Nanobody design against the phage terminase small subunit, P27 family

The target was a bacterial phage terminase small subunit of the P27 family, or possibly one domain of it: MVKAPQYLRPETRRWWRQVVAEYDLEPHHLRLLTLAAEVWDRYQAARATLDELGLTYEYKGRPHARPEVAIERDSRLAFARLLRELALDVEAPAESRPPMIGGRRER

The starting nanobody, numbered sequentially along its chain, was: EVQLVESGGGLVQTGDSLRLSCAASGSLSGGPVMAWFRQAPGKQRELVARVSSLGVKKYADFAKVRFTISRDTAKQTVYLQMSSLRPEDTAVYYCAVFDGSTTYWGQGTQVTVSS

Folding the sequences together gives this model.
Amino acid sequence: MVKAPQYLRPETRRWWRQVVAEYDLEPHHLRLLTLAAEVWDRYQAARATLDELGLTYEYKGRPHARPEVAIERDSRLAFARLLRELALDVEAPAESRPPMIGGRRER
Amino acid sequence: EVQLVESGGGLVQTGDSLRLSCAASGSLSGGPVMAWFRQAPGKQRELVARVSSLGVKKYADFAKVRFTISRDTAKQTVYLQMSSLRPEDTAVYYCAVFDGSTTYWGQGTQVTVSS
Repeated sequence: MVKAPQYLRPETRRWWRQVVAEYDLEPHHLRLLTLAAEVWDRYQAARATLDELGLTYEYKGRPHARPEVAIERDSRLAFARLLRELALDVEAPAESRPPMIGGRRER
Repeated sequence: EVQLVESGGGLVQTGDSLRLSCAASGSLSGGPVMAWFRQAPGKQRELVARVSSLGVKKYADFAKVRFTISRDTAKQTVYLQMSSLRPEDTAVYYCAVFDGSTTYWGQGTQVTVSS
């Protein structure tokens, strides 16, 4: 059994293990999943700093964006992209009514 | 618009194997997820297996050991290899394709497993 990397936060390790239990993943999928988990932890760390300290700081009378603004954005977007690549953000109907006569699309 | 054509269903005996095929025609955008569902008489339709464009697969618990989903991306075709079939596998099997917000369904193919 493949183990979740220990350096991930506990909640993120639980998520990683849940995905591995629910999906049949090959080694390259596992690498992408691990990157998604790492990016999620980075996103959470940046978001926590911004929640505590705000989006900007002042230096010599001018406002500047904290570095964590870019880290939060880039990590959030990378996580979303990795979920799409793995099709983890795709919801297929688990319980659906039967198709109409002759089969048809469903929204 | 996408059209789905299923084939491979039929009447078989307990322990037999069947391979279902579903070919999608038309333009699909954005790396579709292809799937098999089944519906037995008096029951709700349930997922059997799905596979993403990257080959990420998910199986229902009843299918994990006995069924294998695969796809041929060049032909836009998804397969379900069913082995060690049992009477409780009797159902109409539906192909589904999900390309984001839209789900396309086939007409279904009957699989009947006799004792």

All structures and binding effects described here were predicted by a model, and none is an experimental finding.

1. In predicted binding, the mutant with nanobody serine 52 changed to valine was severely impaired. Ser52, in CDR2, had only grazed the target's Leu86 and Ala87, yet with valine the nanobody could not be placed with confidence. The site may have had too little room for a branched side chain. The starting design remained the running best.

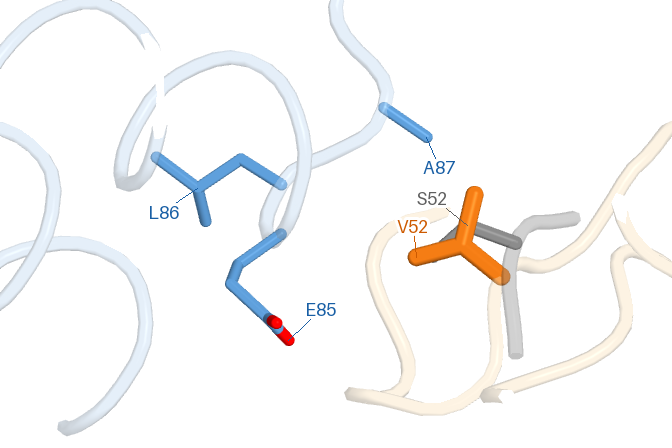
Serine 52 to valine, with the old side chain in gray, the new one in orange and target residues Glu85, Leu86 and Ala87 in blue. Only one of the repeated predictions is pictured each time, with dashes for its possible hydrogen bonds; the text follows the consensus of the predictions, so the two can differ.

2. The model said that changing leucine 54 to lysine weakened the interface. This CDR2 leucine had rested against target Glu85 while its backbone hydrogen-bonded to target His29. A lysine might have paired with the glutamate, but no reliable complex emerged, suggesting that leucine's nonpolar packing was worth more than the added charge.

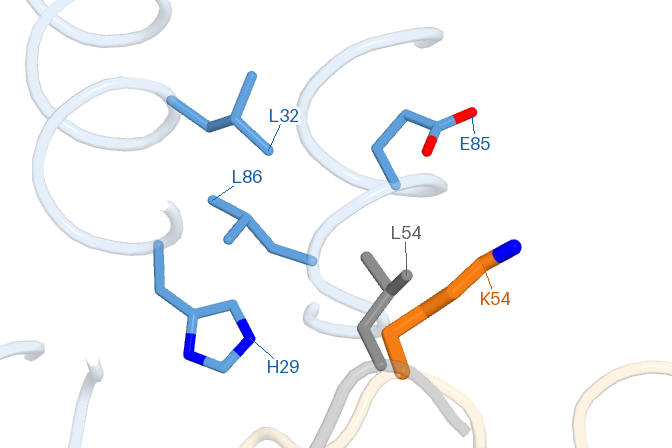
Leucine 54 to lysine, with target His29, Leu32, Glu85 and Leu86.

3. With valine 56 changed to tryptophan, computed binding worsened sharply. Val56, also in CDR2, had nestled among the target's Tyr23, Leu25, His29 and Leu86. The mutant had no well-defined binding mode, probably because the indole was too large for this mostly hydrophobic niche.

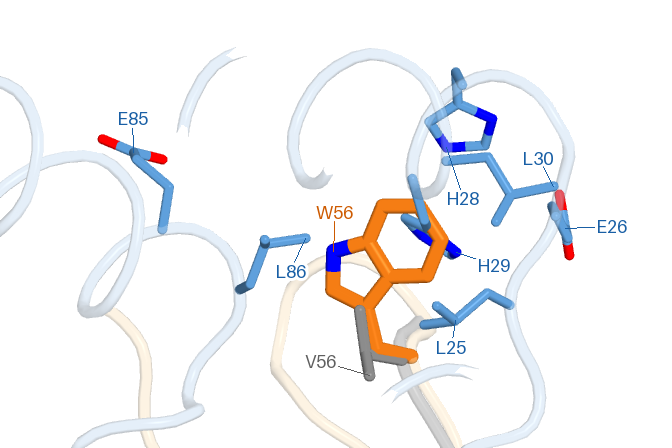
Valine 56 to tryptophan, overlaid on the earlier pose, with target residues including Leu25, His29 and Leu86.

4. Following the change of serine 52 to phenylalanine, the nanobody was predicted to bind more weakly. Serine's light contact with target Leu86 and Ala87 gave way to an uncertain placement. Crowding was again plausible, although size alone could not explain why phenylalanine cost less than valine.

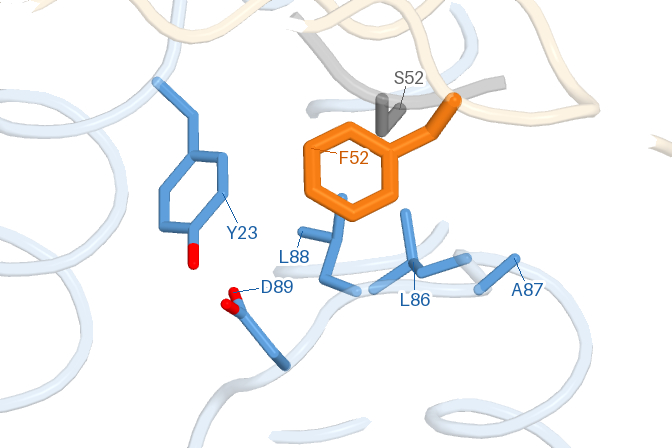
Serine 52 to phenylalanine, with target Tyr23 and Leu86 through Asp89.

5. Changing valine 56 to tyrosine was expected to lower binding greatly. Valine's fit against target Tyr23, Leu25, His29 and Leu86 was replaced by no convincing arrangement. Together with the tryptophan result, this suggested that the niche suited a compact aliphatic group better than an aromatic ring.

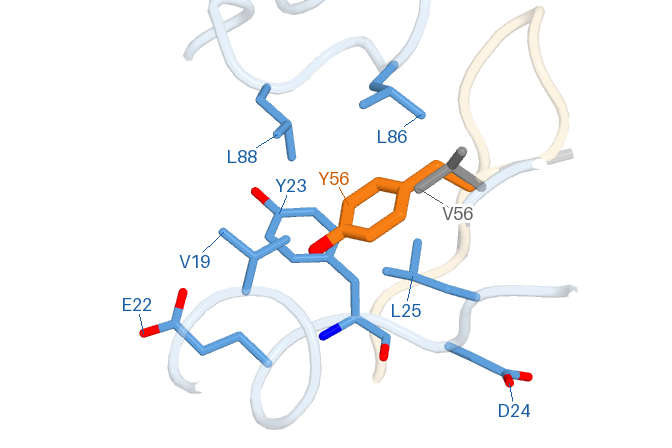
Valine 56 to tyrosine, overlaid on the earlier pose, with target residues including Tyr23, Leu25 and Leu86.

6. As far as modelled binding went, the glycine 55 to valine mutant was badly impaired. Gly55 had just brushed target His29, and with valine there the model could not settle on a complex. Glycine allows close approach and backbone angles that other residues resist, and CDR2 may have needed either property.

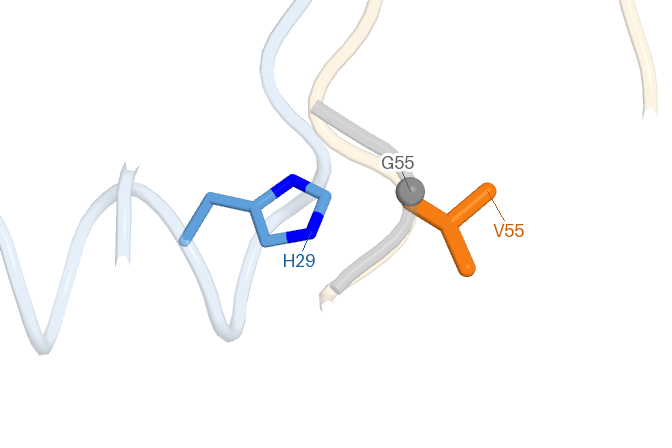
Glycine 55 to valine, beside target His29.

7. According to the model, glycine 55 to isoleucine greatly weakened the interface. The glancing contact with target His29 again gave way to an unreliable pose. Isoleucine branches next to the backbone, as valine does, and may have strained the loop in the same way. The running best was still the starting design.

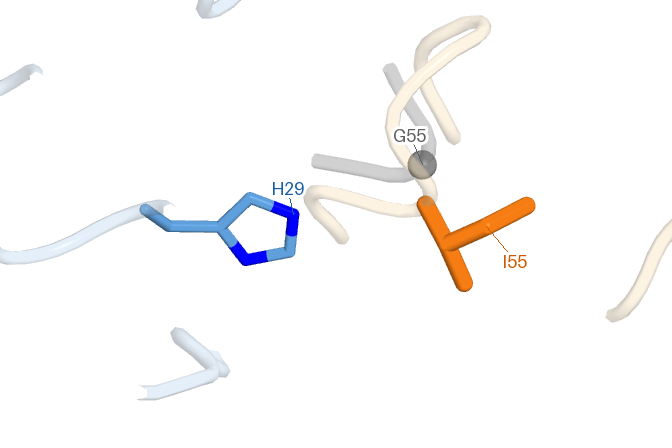
Glycine 55 to isoleucine, beside target His29.

8. With glycine 31 changed to valine and glycine 100 to proline, predicted binding improved greatly. Neither glycine had held a steady contact with the target, nor did the new Val31 in CDR1. In CDR3, Pro100 now lay against target Arg84 and Val90, and the nanobody's framework Trp105 gained a contact with target Pro93. Proline may have stiffened the loop while adding nonpolar surface, but the two changes came together, so neither could be given the credit. Both were carried forward in the new running best.

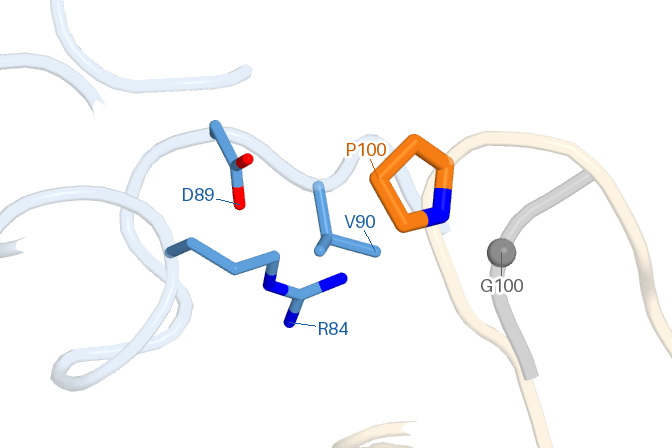
Glycine 100 to proline, with target Arg84, Asp89 and Val90.

9. After threonine 103 was changed to isoleucine, the modelled nanobody bound more weakly than the running best. This CDR3 residue went from skimming target Pro93 to packing against it. However, the pose shifted, separating nanobody Phe98 from target Ala92 and nanobody Pro100 from target Arg84. Those losses apparently outweighed the local gain, and threonine stayed.

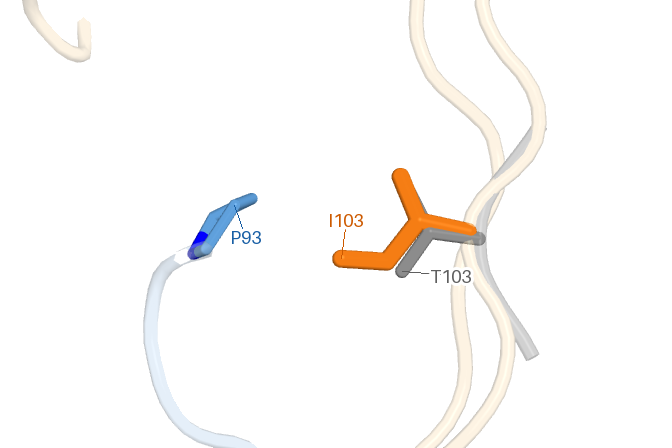
Threonine 103 to isoleucine near target Pro93, with the earlier nanobody overlaid on the new pose.

10. Changing phenylalanine 98 to tyrosine was predicted to leave binding about the same. Phe98, in CDR3, had lain against target Val90 and Ala92, whereas tyrosine, in a shifted pose, met Val90 and Pro93. Either ring seemed able to cover this nonpolar stretch, with no evident benefit from the hydroxyl. The running best kept phenylalanine.

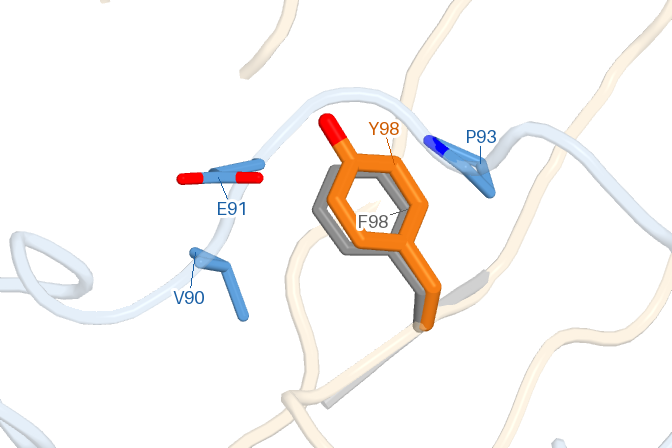
Phenylalanine 98 to tyrosine near target Val90, Glu91 and Pro93, with the earlier nanobody overlaid on the new pose.

11. In computed binding, the phenylalanine 98 to isoleucine mutant was impaired. Isoleucine held on to target Val90 but no longer reached Ala92. Since tyrosine had been tolerated, the position probably needed the reach and broad face of an aromatic ring, beyond simple hydrophobicity.

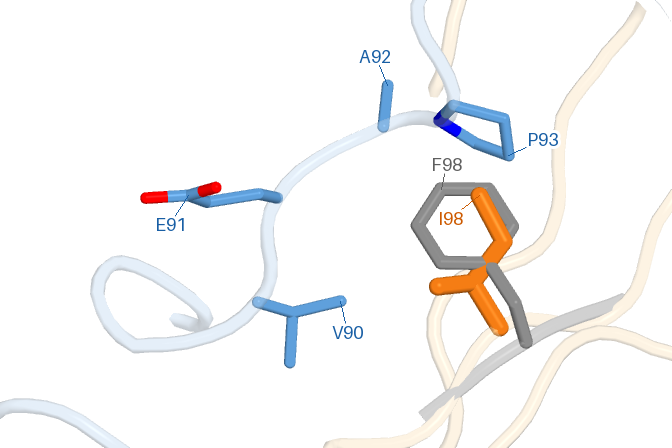
Phenylalanine 98 to isoleucine, with target Val90 through Pro93.

12. The model indicated that serine 52 to alanine strengthened the interface. Serine had lightly touched target Glu85, Leu86 and Ala87, and alanine grazed just the last two, so the contacts did not explain the gain. Perhaps alanine removed a poorly satisfied hydroxyl without adding the bulk of valine or phenylalanine. This mutant became the running best.

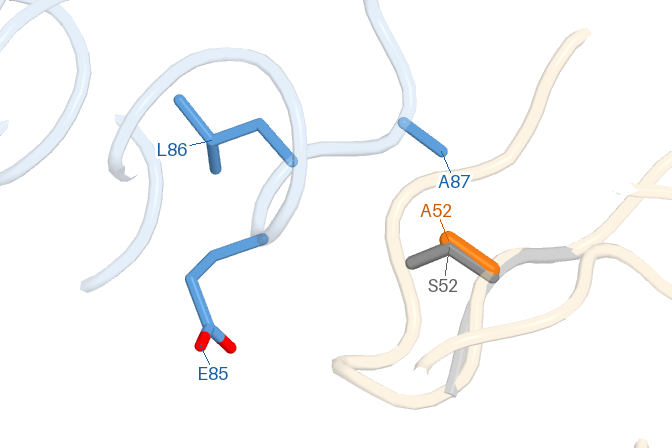
Serine 52 to alanine, with target Glu85, Leu86 and Ala87.

13. With proline 32 changed to asparagine, modelled binding improved. Pro32, in CDR1, had made marginal contact with target Arg84, and asparagine had no steady partner on the target. The benefit was presumably indirect, possibly from freeing the loop's backbone of the proline ring. Asn32 joined the running best.

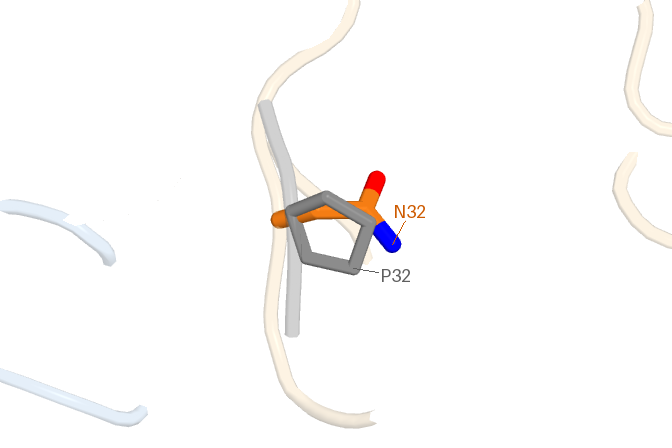
Proline 32 to asparagine, with the earlier nanobody overlaid on the new pose and no target residue near enough to draw.

14. Following the change of valine 33 to leucine, the nanobody was expected to bind far more weakly. Val33, in CDR1, had sat lightly against target Ala87 and Val90, but leucine kept no steady contact and the pose moved. Nanobody Val31 lost a backbone hydrogen bond it had by then formed to target Arg84, and framework Phe37 came away from target Ala92 and Pro93. The longer side chain may have pushed the surfaces out of register. Valine was retained.

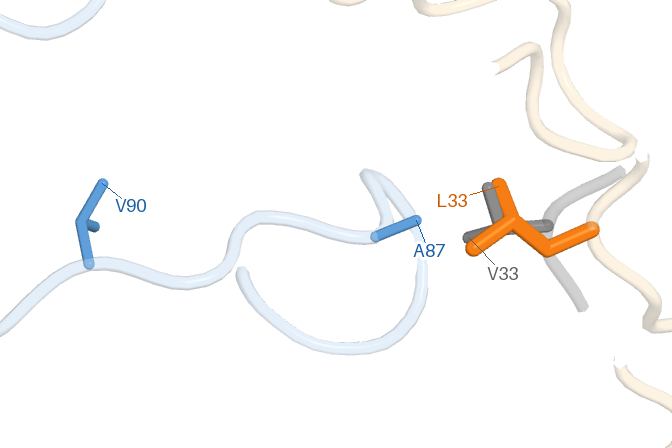
Valine 33 to leucine, with target Ala87 and Val90.

15. Introducing two CDR2 changes, valine 56 to glutamine and tyrosine 59 to proline, was predicted to lower binding steeply. Val56 had packed among target Tyr23, Leu25, His29 and Leu86, while Tyr59 had scarcely reached target Asp24. The mutant could not be positioned reliably. Glutamine may have been too polar for the niche, or proline may have distorted the neighbouring backbone, but their effects could not be separated. Neither was kept.

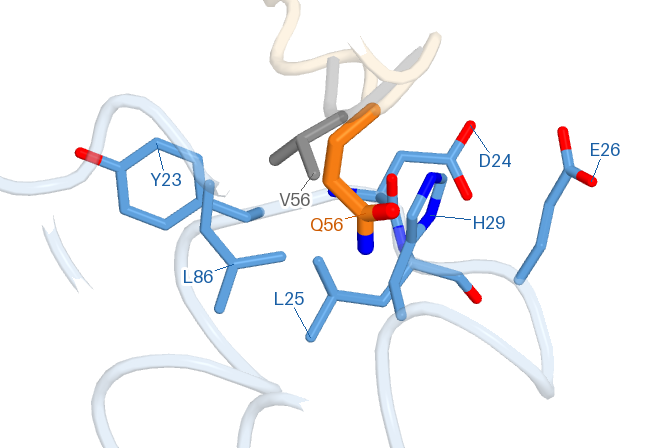
Valine 56 to glutamine, overlaid on the earlier pose, with target residues including Tyr23, Leu25, His29 and Leu86.

16. In terms of predicted binding, the valine 31 to tryptophan mutant was heavily impaired. In the running best, Val31 lay against target Arg84 and Glu85 and made its backbone hydrogen bond to Arg84. Tryptophan packed against target Arg81 and Arg84 without that bond, and nanobody Arg50 lost its hydrogen bond to the backbone of target Val90. The large ring probably prevented the close seating that both bonds required, and Val31 stayed.

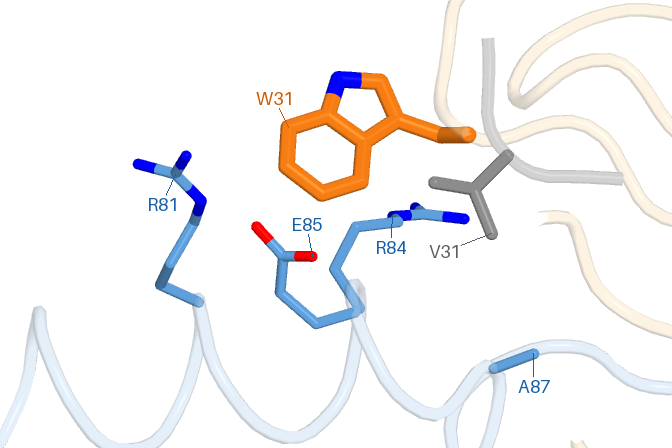
Valine 31 to tryptophan, with target Arg81, Arg84, Glu85 and Ala87.

The best design overall combined glycine 31 to valine, proline 32 to asparagine, serine 52 to alanine and glycine 100 to proline. It had a confidently modelled interface and was predicted to bind far better than the starting nanobody.

Its sequence was: EVQLVESGGGLVQTGDSLRLSCAASGSLSGVNVMAWFRQAPGKQRELVARVASLGVKKYADFAKVRFTISRDTAKQTVYLQMSSLRPEDTAVYYCAVFDPSTTYWGQGTQVTVSS

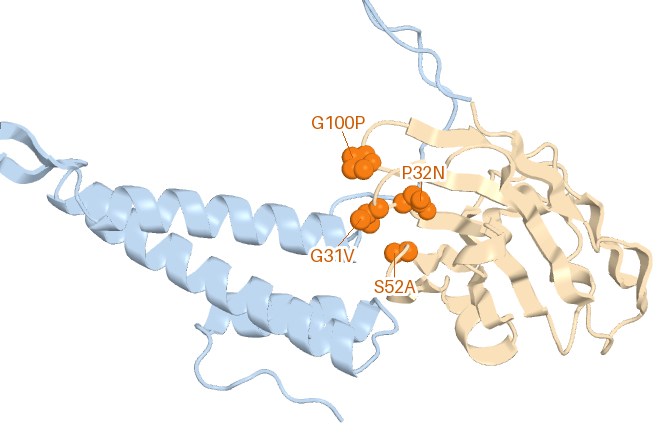
The final complex, with the target in pale blue, the nanobody in pale orange and the changed side chains as orange spheres.

Against this target, the predictions favored a binder that gripped two regions. In the first, CDR2 placed a compact, nonpolar Val56 among target Tyr23, Leu25, His29 and Leu86. Nanobody Leu54 and Lys57 used their backbones to hydrogen-bond to target His29 and Asp24, respectively, while the positive charge of nanobody Lys58 paired with target Glu22.

The second region ran from target Arg84 to Pro93. At its start, nanobody Val31 and Pro100 met Arg84, and further along nanobody Arg50 hydrogen-bonded to the target backbone at Ala87 and Val90. The target's nonpolar Val90, Ala92 and Pro93 were covered by nanobody Phe37, Phe98, Pro100, Thr103 and Trp105, with an aromatic ring preferred at 98.

Around these contacts, the predictions favored alanine at nanobody position 52, glycine at 55, valine at 33 and asparagine over proline at 32. They disfavored aromatic rings at 56, branched or bulky residues at 52, valine or isoleucine at 55, lysine at 54, tryptophan at 31, leucine at 33 and isoleucine at 98 or 103. Where a residue only grazed the target, enlarging it consistently lowered predicted binding.